# Substitutions in a nanobody against an Electrophorus galectin

The target was a galectin from Electrophorus, or possibly one domain of it. Galectins are β-sandwich proteins that recognize β-galactoside sugars.

Target sequence: MNGVVVQNMSFKAGQTLTVKGVPSIDSTNFAINVGNSSEDLALHINPRFDAHGDQQAVVCNSFQGGNWCQEHREGGFPFKQGEDFKIQITFNSEEFRIILPDGSEIHFPNRTGGKKYKYMHFEGEARIYSIEIK

Starting nanobody (VHH): QVQLQESGGGLVQAGGSLRLSCAASGSSFSTYDMGWYRQAPGKLRELVAAILSDGRIRYADSVKGRFTISRDNAKNTVYLQMNSLKAEDTAVYYCNALRDRGGRFSNYWGQGTQVTVSS

Predicted starting complex, target first:
């Protein structure tokens, strides 16, 4: 799957969203977005190989009222162009817990405190071939 | 939609200088993060320099002190001044425009311009 937008499918607190994909061989970056709409994102996960002046950084943020909020830039970069990845995401009212391909975790605040998100969007130079909520 | 056209490449002797230009067509140039990338034969494309929409500038370590990126938002143009050129700088240089609005990317590449540094 490539360039997928998911609407009206609930991702609820306590559930796990599992995303599998593969970055292209010359990927610069890609993103996983979770929220309520294209204008209201509770979580933006952006692995950057070479983008926005960053090299090998995972940048997380939220998008509210047409604006990016405070960036979080924690941890390593367990991604390689051309290699499959798996990212797992769960949350509660206080935070998202993001498990990266090497088992390391990013903890990102759930700034709006939502218990359910119905919008997901995948963007950038990665082919997303599996999306699962359970 | 944005189209990017690079110019200024060519053959230059080691120690020499070149100035690359990238002219952008389309609206909203000032909102894009602009970058120069290069790709040598048999290698992956790599960042050379970036100048962000908010004015921040970043260079690859291999070019720091020798190359200068700048932009002119009134002319929709980004520049790369390349001084003290070395054989290792030989590559195709690509201009890139990238904007991230709410996790939706607008990402454009130029056709590239060849830079060849002779010893």
């Amino acid at each position: 799957m490539n360039g997928v937008v998911v609407q009206n499918m609930s991702f609820k607190a306590g559930q796990t969203l599992t995303v599998k994909g593969v970055p292209s061989i010359d990927s610069t970056n890609f993103a996983i977005n979770v929220g309520n709409s294209s204008e209201d994102l509770a979580l933006h996960i952006n692995p950057r190989f070479d983008a926005h002046g960053d090299q090998q950084a995972v940048v997380c943020n939220s998008f509210q009222g047409g604006n990016w909020c405070q960036e979080h830039r924690e941890g390593g970069f367990p991604f390689k162009q051309g290699e499959d990845f798996k990212i797992q995401i769960t949350f509660n009212s206080e935070e998202f817990r993001i498990i990266l391909p090497d088992g390391s975790e990013i903890h990102f605040p759930n700034r709006t405190g939502g218990k359910k998100y119905k919008y997901m969007h995948f963007e950038g130079e990665a082919r997303i071939y599996s999306i699962e909520i359970k | 939609q944005v189209q990017l056209q690079e110019s200024g490449g060519g053959l230059v002797q080691a120690g020499g200088s070149l100035r690359l230009s990238c002219a952008a067509s389309g609206s909203s140039f000032s909102t894009y993060d602009m970058g120069w990338y290069r790709q040598a034969p048999g290698k992956l494309r790599e960042l050379v320099a970036a100048i962000l929409s908010d004015g921040r500038i970043r260079y690859a370590d291999s070019v720091k002190g020798r190359f200068t990126i700048s932009r002119d938002n009134a002319k929709n143009t980004v520049y790369l001044q390349m001084n003290s050129l070395k054989a290792e700088d030989t590559a195709v240089y690509y201009c890139n425009a990238l904007r991230d609005r709410g996790g939706r990317f607008s990402n454009y590449w130029g056709q590239g311009t060849q830079v060849t540094v002779s010893s």

Numbering runs sequentially along each chain, not by an antibody scheme. The site on the target covered strands bearing A31, H44, H121 and E123, together with loops carrying N29, D50 to D54, and W68. The starting binder's CDR3 lay across the strands, while its CDR1, CDR2 and framework met the loop around target H52.

Each design was made from, and compared with, the best one so far, called the baseline. All structures and outcomes were computed, and none was confirmed by experiment.

## D100->L + N107->K

With D100->L + N107->K, predicted binding came out far weaker than for the baseline. In CDR3, D100 had hydrogen-bonded to target H44 and rested against target W68, while N107 only grazed target T28 and E125. Leucine cannot form a side-chain hydrogen bond, which may have mattered, but the variant had no reliable pose in which to check this. Neither substitution was kept.

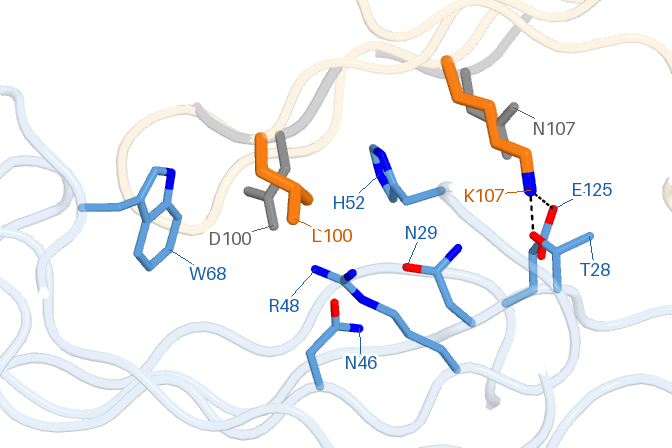
D100->L + N107->K, with old side chains in gray, new ones in orange, and target residues including T28, W68 and E125 in blue. Only one of the repeated predictions is pictured each time, with dashes for its possible hydrogen bonds; the text counts only contacts that most of the models share.

## D100->Y + R104->K + F105->Y

The predicted effect of D100->Y + R104->K + F105->Y was to weaken binding sharply. Besides position 100, this altered R104, which had hydrogen-bonded to target Y119 and lain against H121, and F105, which had nestled among target N29, F30, A31, E123 and G124. Three CDR3 anchors changed together and no dependable pose emerged, so none could be singled out.

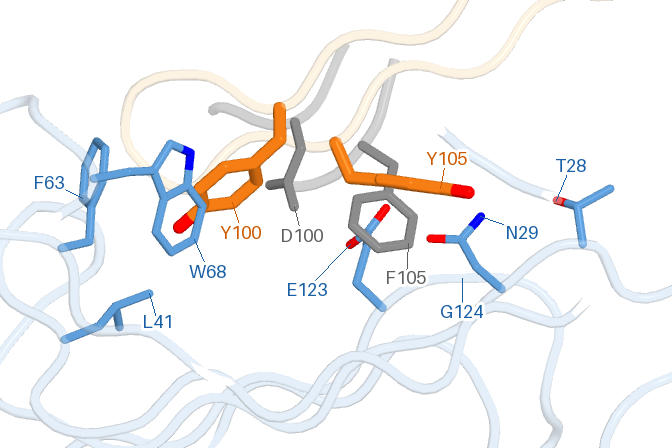
D100->Y + F105->Y superimposed on the baseline pose, near target N29, W68 and E123.

## D33->Y + L98->Y

The D33->Y + L98->Y variant was predicted to be a much weaker binder than the baseline. Both original residues had met target H52, D33 of CDR1 through a hydrogen bond and L98 of CDR3 through packing. Two large rings may have crowded that histidine, although the variant's placement was too uncertain to tell.

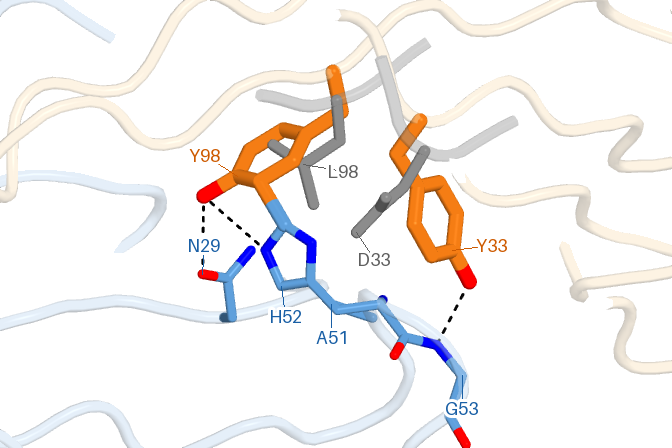
L98->Y + D33->Y near target A51, H52 and G53.

## D33->E + R101->Y + R104->F

With D33->E + R101->Y + R104->F, computed binding fell far below the baseline, and the complex was poorly defined. Glutamate kept the charge of D33 but added length, perhaps misaligning the hydrogen bond to target H52. Phenylalanine could not reproduce the bond from R104 to target Y119. R101, in CDR3, had only brushed target F63 and so had little contact to lose.

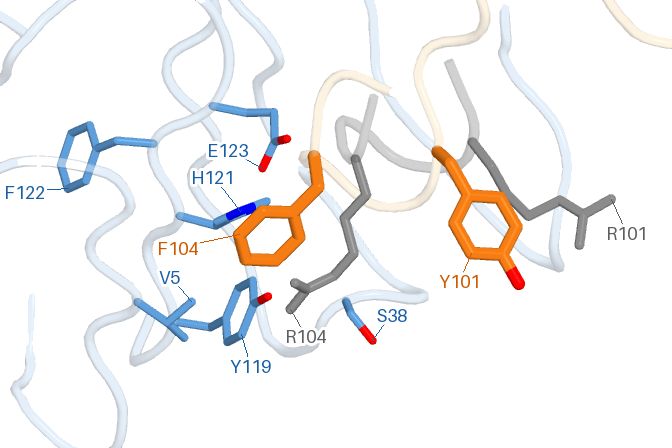
R104->F + R101->Y superimposed on the baseline pose, with target S38, Y119 and H121.

## R101->W + R104->Y + N107->K

R101->W + R104->Y + N107->K strengthened predicted binding. W101 laid its broad ring against target E39 and F63, where arginine had made only glancing contact. Y104 preserved both the hydrogen bond to target Y119 and the packing on H121. K107 turned a marginal position into a hydrogen bond with target T28 and a salt bridge with E125.

Elsewhere, binder R56 gained a salt bridge to target E71 but also approached the like-charged R73. Binder G103 lost its bond to target N33, and binder W109 its packing on T28. Aromatic packing and charge pairing plausibly both helped, though their shares were unknown. All three substitutions entered the baseline.

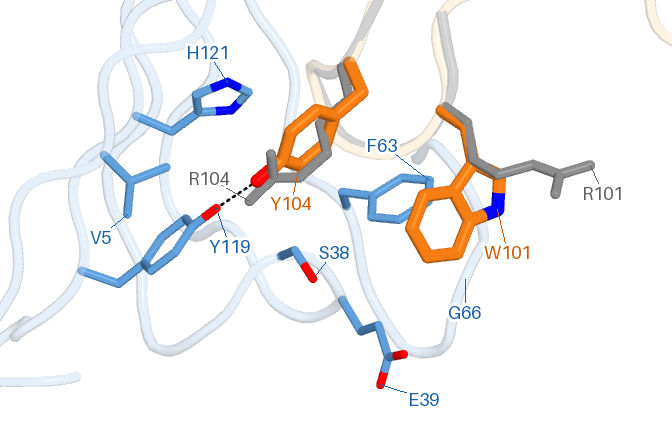
R104->Y + R101->W beside target E39, F63, Y119 and H121.

## L52->N + L98->S

The L52->N + L98->S variant was expected to bind far more weakly than the baseline. L52, in CDR2, had leaned on target H52, and L98 on both A51 and H52. Making both polar, and position 98 much smaller, may have removed too much nonpolar cover from this loop. Without a trustworthy pose, the two effects could not be separated.

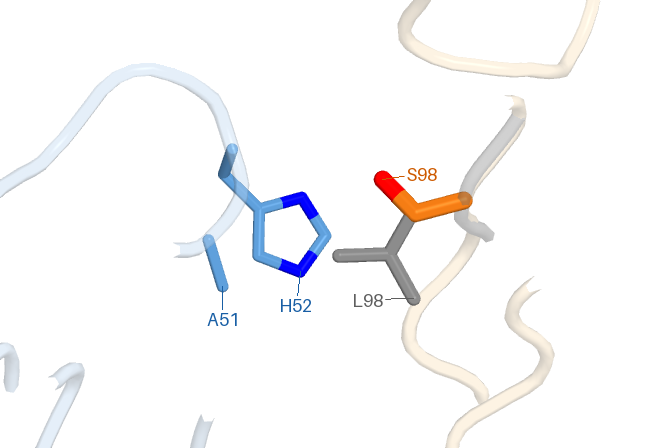
L98->S superimposed on the baseline pose, next to target A51 and H52.

## L52->W + G103->L

With L52->W + G103->L, modelled binding came out much weaker, with no well-defined complex. Tryptophan added considerable bulk beside target H52. G103, in CDR3, had sat just within reach of target N33, L41, H44, W68, H121 and E123. A glycine so closely surrounded may leave no room for a side chain, so crowding was plausible at either position.

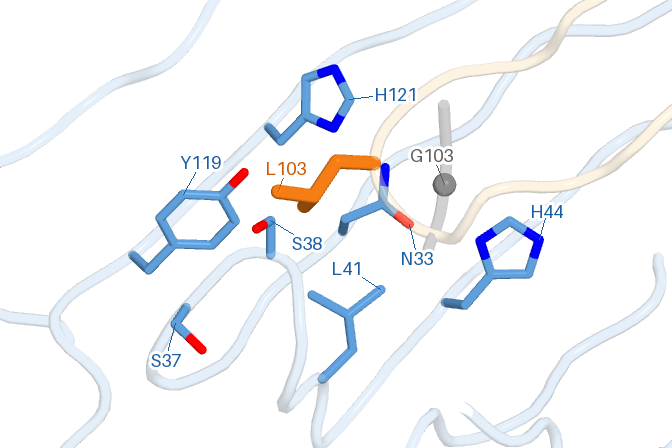
G103->L superimposed on the baseline pose, among target N33, L41, H44 and H121.

## R58->Q + Y104->W

The predicted effect of R58->Q + Y104->W was a large loss of binding. Glutamine removed a CDR2 charge near target R73, which might have eased repulsion, but R58 had also rested on target G53. Tryptophan was bulkier than Y104 and lacked the hydroxyl that could reach target Y119. The variant could not be placed reliably, leaving the cause open.

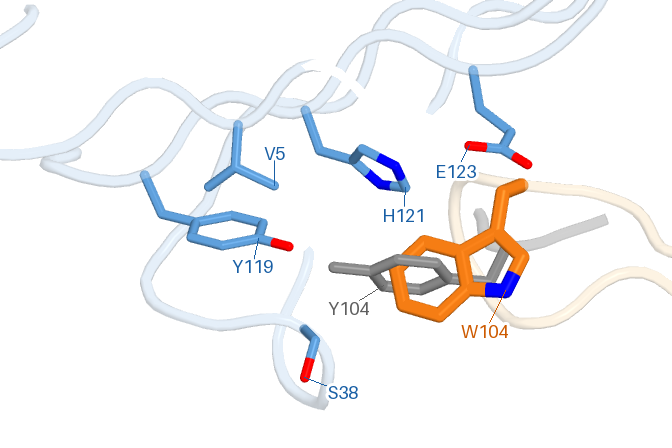
Y104->W superimposed on the baseline pose, near target S38, Y119 and H121.

## D33->A + K107->Y

The D33->A + K107->Y variant was a far weaker predicted binder than the baseline. Alanine could not hydrogen-bond to target H52 as D33 had, and tyrosine could not replace the salt bridge from K107 to target E125. Giving up these polar anchors was a reasonable explanation, though no credible pose was available to support it.

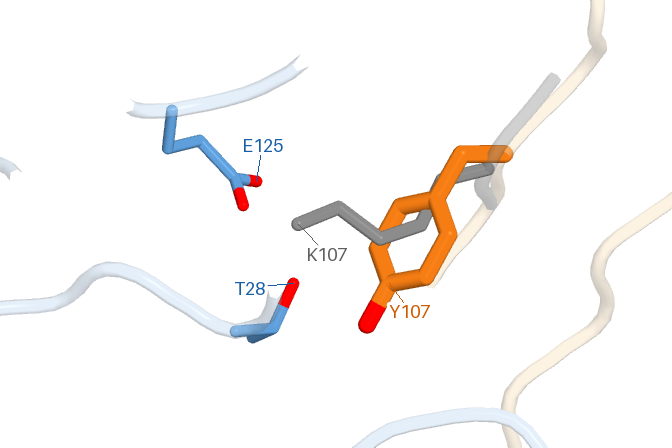
K107->Y superimposed on the baseline pose, beside target T28 and E125.

## S28->G + L52->N

With S28->G + L52->N, predicted binding came out stronger than for the baseline. Position 28, in CDR1, had no stable target contact before or after. N52 exchanged leucine's packing on target H52 for a hydrogen bond to that residue's backbone, a good use of a short amide side chain.

That bond was the likelier source of the gain, although glycine could have acted through loop shape. The earlier loss with L52->N + L98->S now pointed toward the serine, without proving it responsible. G28 and N52 were carried forward.

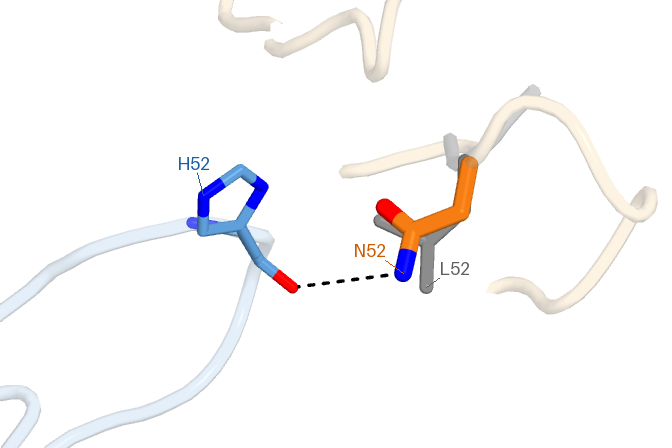
L52->N beside target H52.

## I57->T + G102->P

I57->T + G102->P greatly weakened computed binding and left the pose uncertain. I57, in CDR2, had made no lasting target contact, and G102 had only skimmed target S38, L41, F63, W68 and H121. Lost contacts therefore explained little. Proline restricts backbone angles and may have distorted the CDR3 turn.

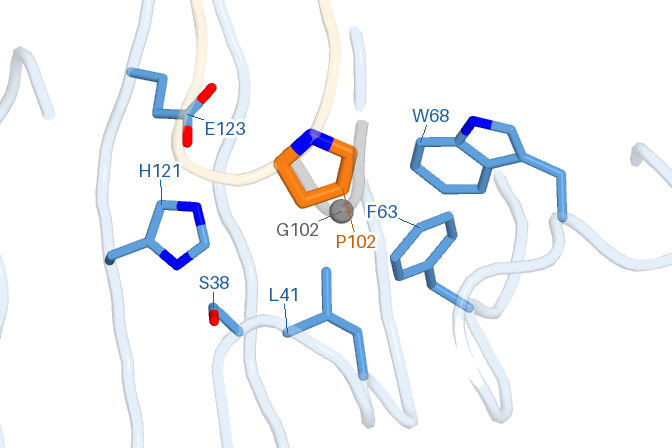
G102->P with target S38, L41, F63 and W68.

## D33->Y + N52->Q + R99->K

The D33->Y + N52->Q + R99->K variant was predicted to bind much more weakly than the baseline. All three positions had bordered target H52: D33 bonded to and packed against it, N52 bonded to its backbone, and R99 of CDR3 touched it lightly. A large ring and a longer amide may have upset this close arrangement, but no reliable structure showed how.

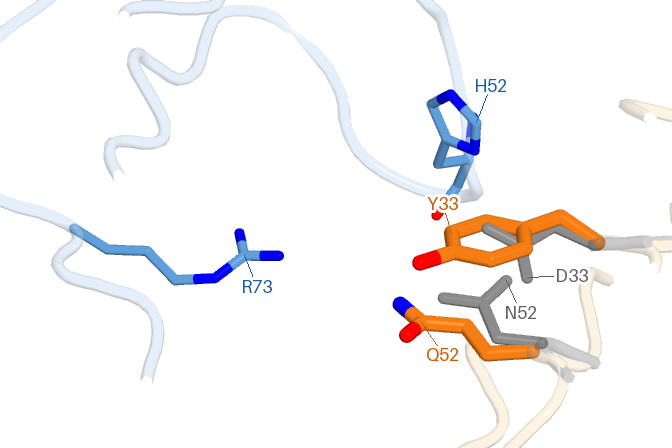
D33->Y + N52->Q superimposed on the baseline pose, near target H52 and R73.

## D100->Y + F105->Y

With D100->Y + F105->Y, predicted binding came out stronger than for the baseline. Y100 gave up aspartate's hydrogen bond to target H44 but packed against A31, H44, W68 and E123, bonded to N29, and kept the backbone bond to W68. Y105 also bonded to target N29. It retained its packing on N29 and E123 and its backbone bond to E123, though it no longer packed on F30, A31 or G124.

Nearby, the backbone of binder G103 gained hydrogen bonds to target S38 and H121, while binder Y104 lost its bond to Y119. Tyrosine seemed suited to this patch because it offers both a flat surface and a polar tip. The same pair had fared very poorly alongside R104->K on the starting binder, so its value apparently depended on the surrounding residues. Both tyrosines joined the baseline.

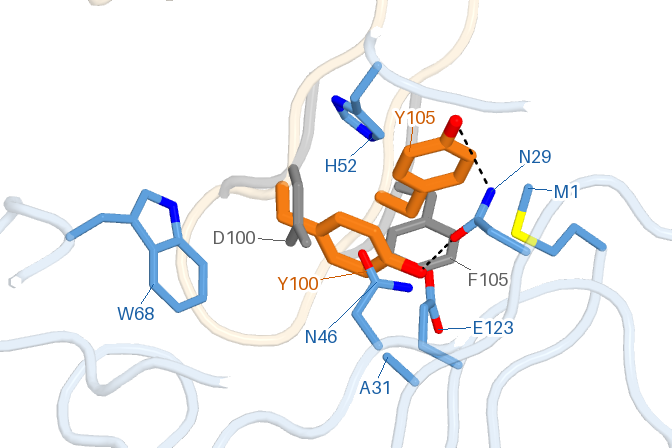
D100->Y + F105->Y among target N29, A31, W68 and E123.

## N52->L + Y105->F

The predicted effect of N52->L + Y105->F was to weaken binding greatly. These reversions still gave an interpretable pose. L52 packed on target H52 but lost the bond to its backbone. F105 kept the packing on target N29 and E123 and the backbone bond to E123, but lost the bond to N29. The result suggested that at least one of these hydrogen bonds mattered considerably in this setting, and both reversions were discarded.

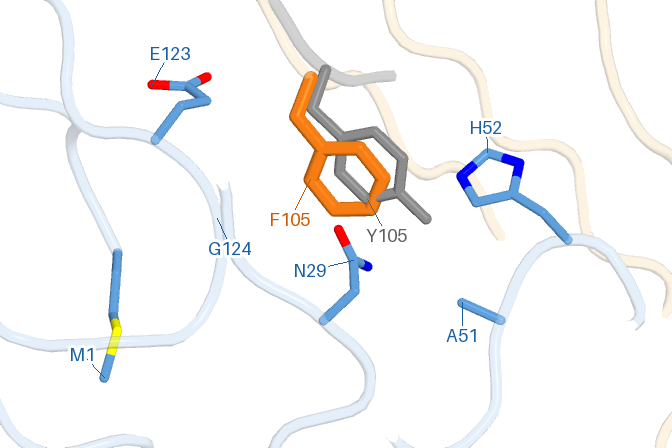
Y105->F near target N29, E123 and G124.

## Y100->R + G103->V + Y104->F

The Y100->R + G103->V + Y104->F variant was a far weaker modelled binder, with no dependable pose. Arginine replaced a ring fitted among target A31, H44, W68 and E123. Valine put a branched side chain where the G103 backbone had bonded to target S38 and H121. Phenylalanine looked the mildest change, since Y104 by then only packed on those same two residues.

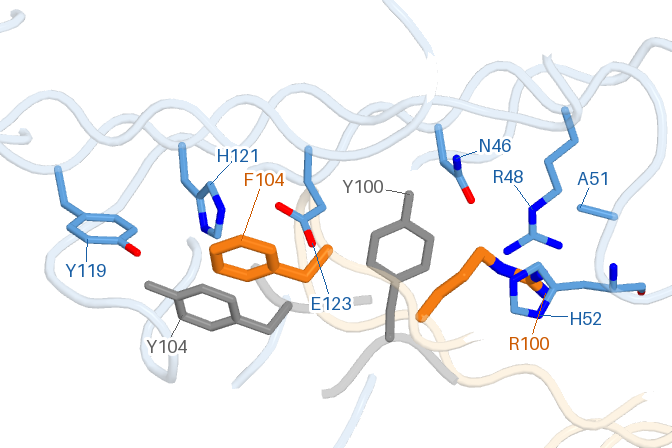
Y100->R + Y104->F superimposed on the baseline pose, with target H52, Y119, H121 and E123.

## A50->F + G103->N

With A50->F + G103->N, expected binding came out far weaker, and the binder's position was unresolved. A50, in CDR2, had scarcely reached target G53, and a phenyl ring may not have fitted there. Asparagine at 103 fared like leucine and valine, hinting that size mattered more than polarity, although each had come with other substitutions. The baseline stood.

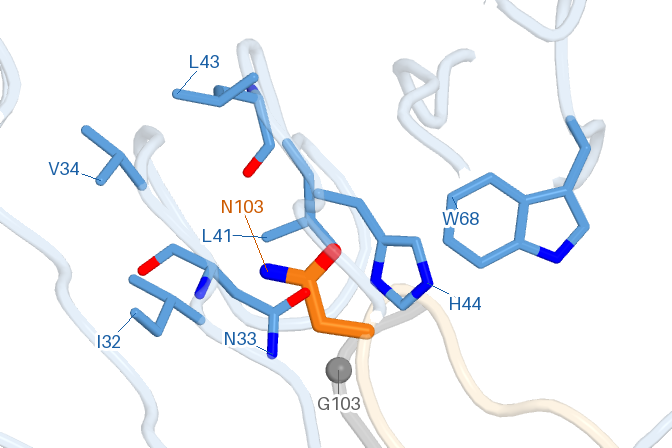
G103->N superimposed on the baseline pose, among target N33, L41, H44 and W68.

## The final design

The best design carried S28->G + L52->N + D100->Y + R101->W + R104->Y + F105->Y + N107->K. It was predicted to bind far more strongly than the starting nanobody, with a confidently modelled interface.

Final sequence: QVQLQESGGGLVQAGGSLRLSCAASGSGFSTYDMGWYRQAPGKLRELVAAINSDGRIRYADSVKGRFTISRDNAKNTVYLQMNSLKAEDTAVYYCNALRYWGGYYSKYWGQGTQVTVSS

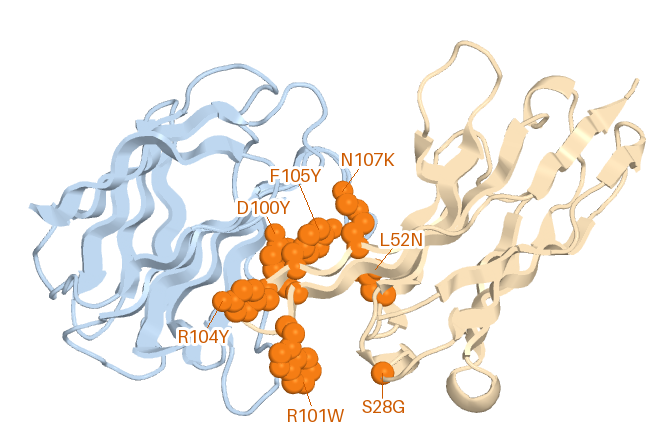
The whole final complex, with the target in pale blue, the binder in pale orange, and side chains that differ from the start as orange spheres.

## What this target wants from a binder

The predictions favored a CDR3 rich in aromatic side chains with polar groups. Binder Y100 and Y105 combined packing with hydrogen bonds to target N29, W101 covered target F63 and bonded to E39, and Y104 lay against target S38 and H121. Glycines at 102 and 103 appeared to let the loop approach closely, and a positive charge at 107 paired with target E125.

Around target H52, the predictions favored short polar side chains at binder positions 33 and 52, namely aspartate and asparagine, with leucine packing from position 98. Binder Y37, L47 and R58 supported the same target loop, while R56 paired with target E71.

They disfavored designs that added bulk around target H52, put a side chain at binder position 103 or proline at 102, or removed the polar anchors at 33, 52, 105 and 107. Because substitutions were always tested in groups, these preferences are inferences, and they may shift when neighboring residues change.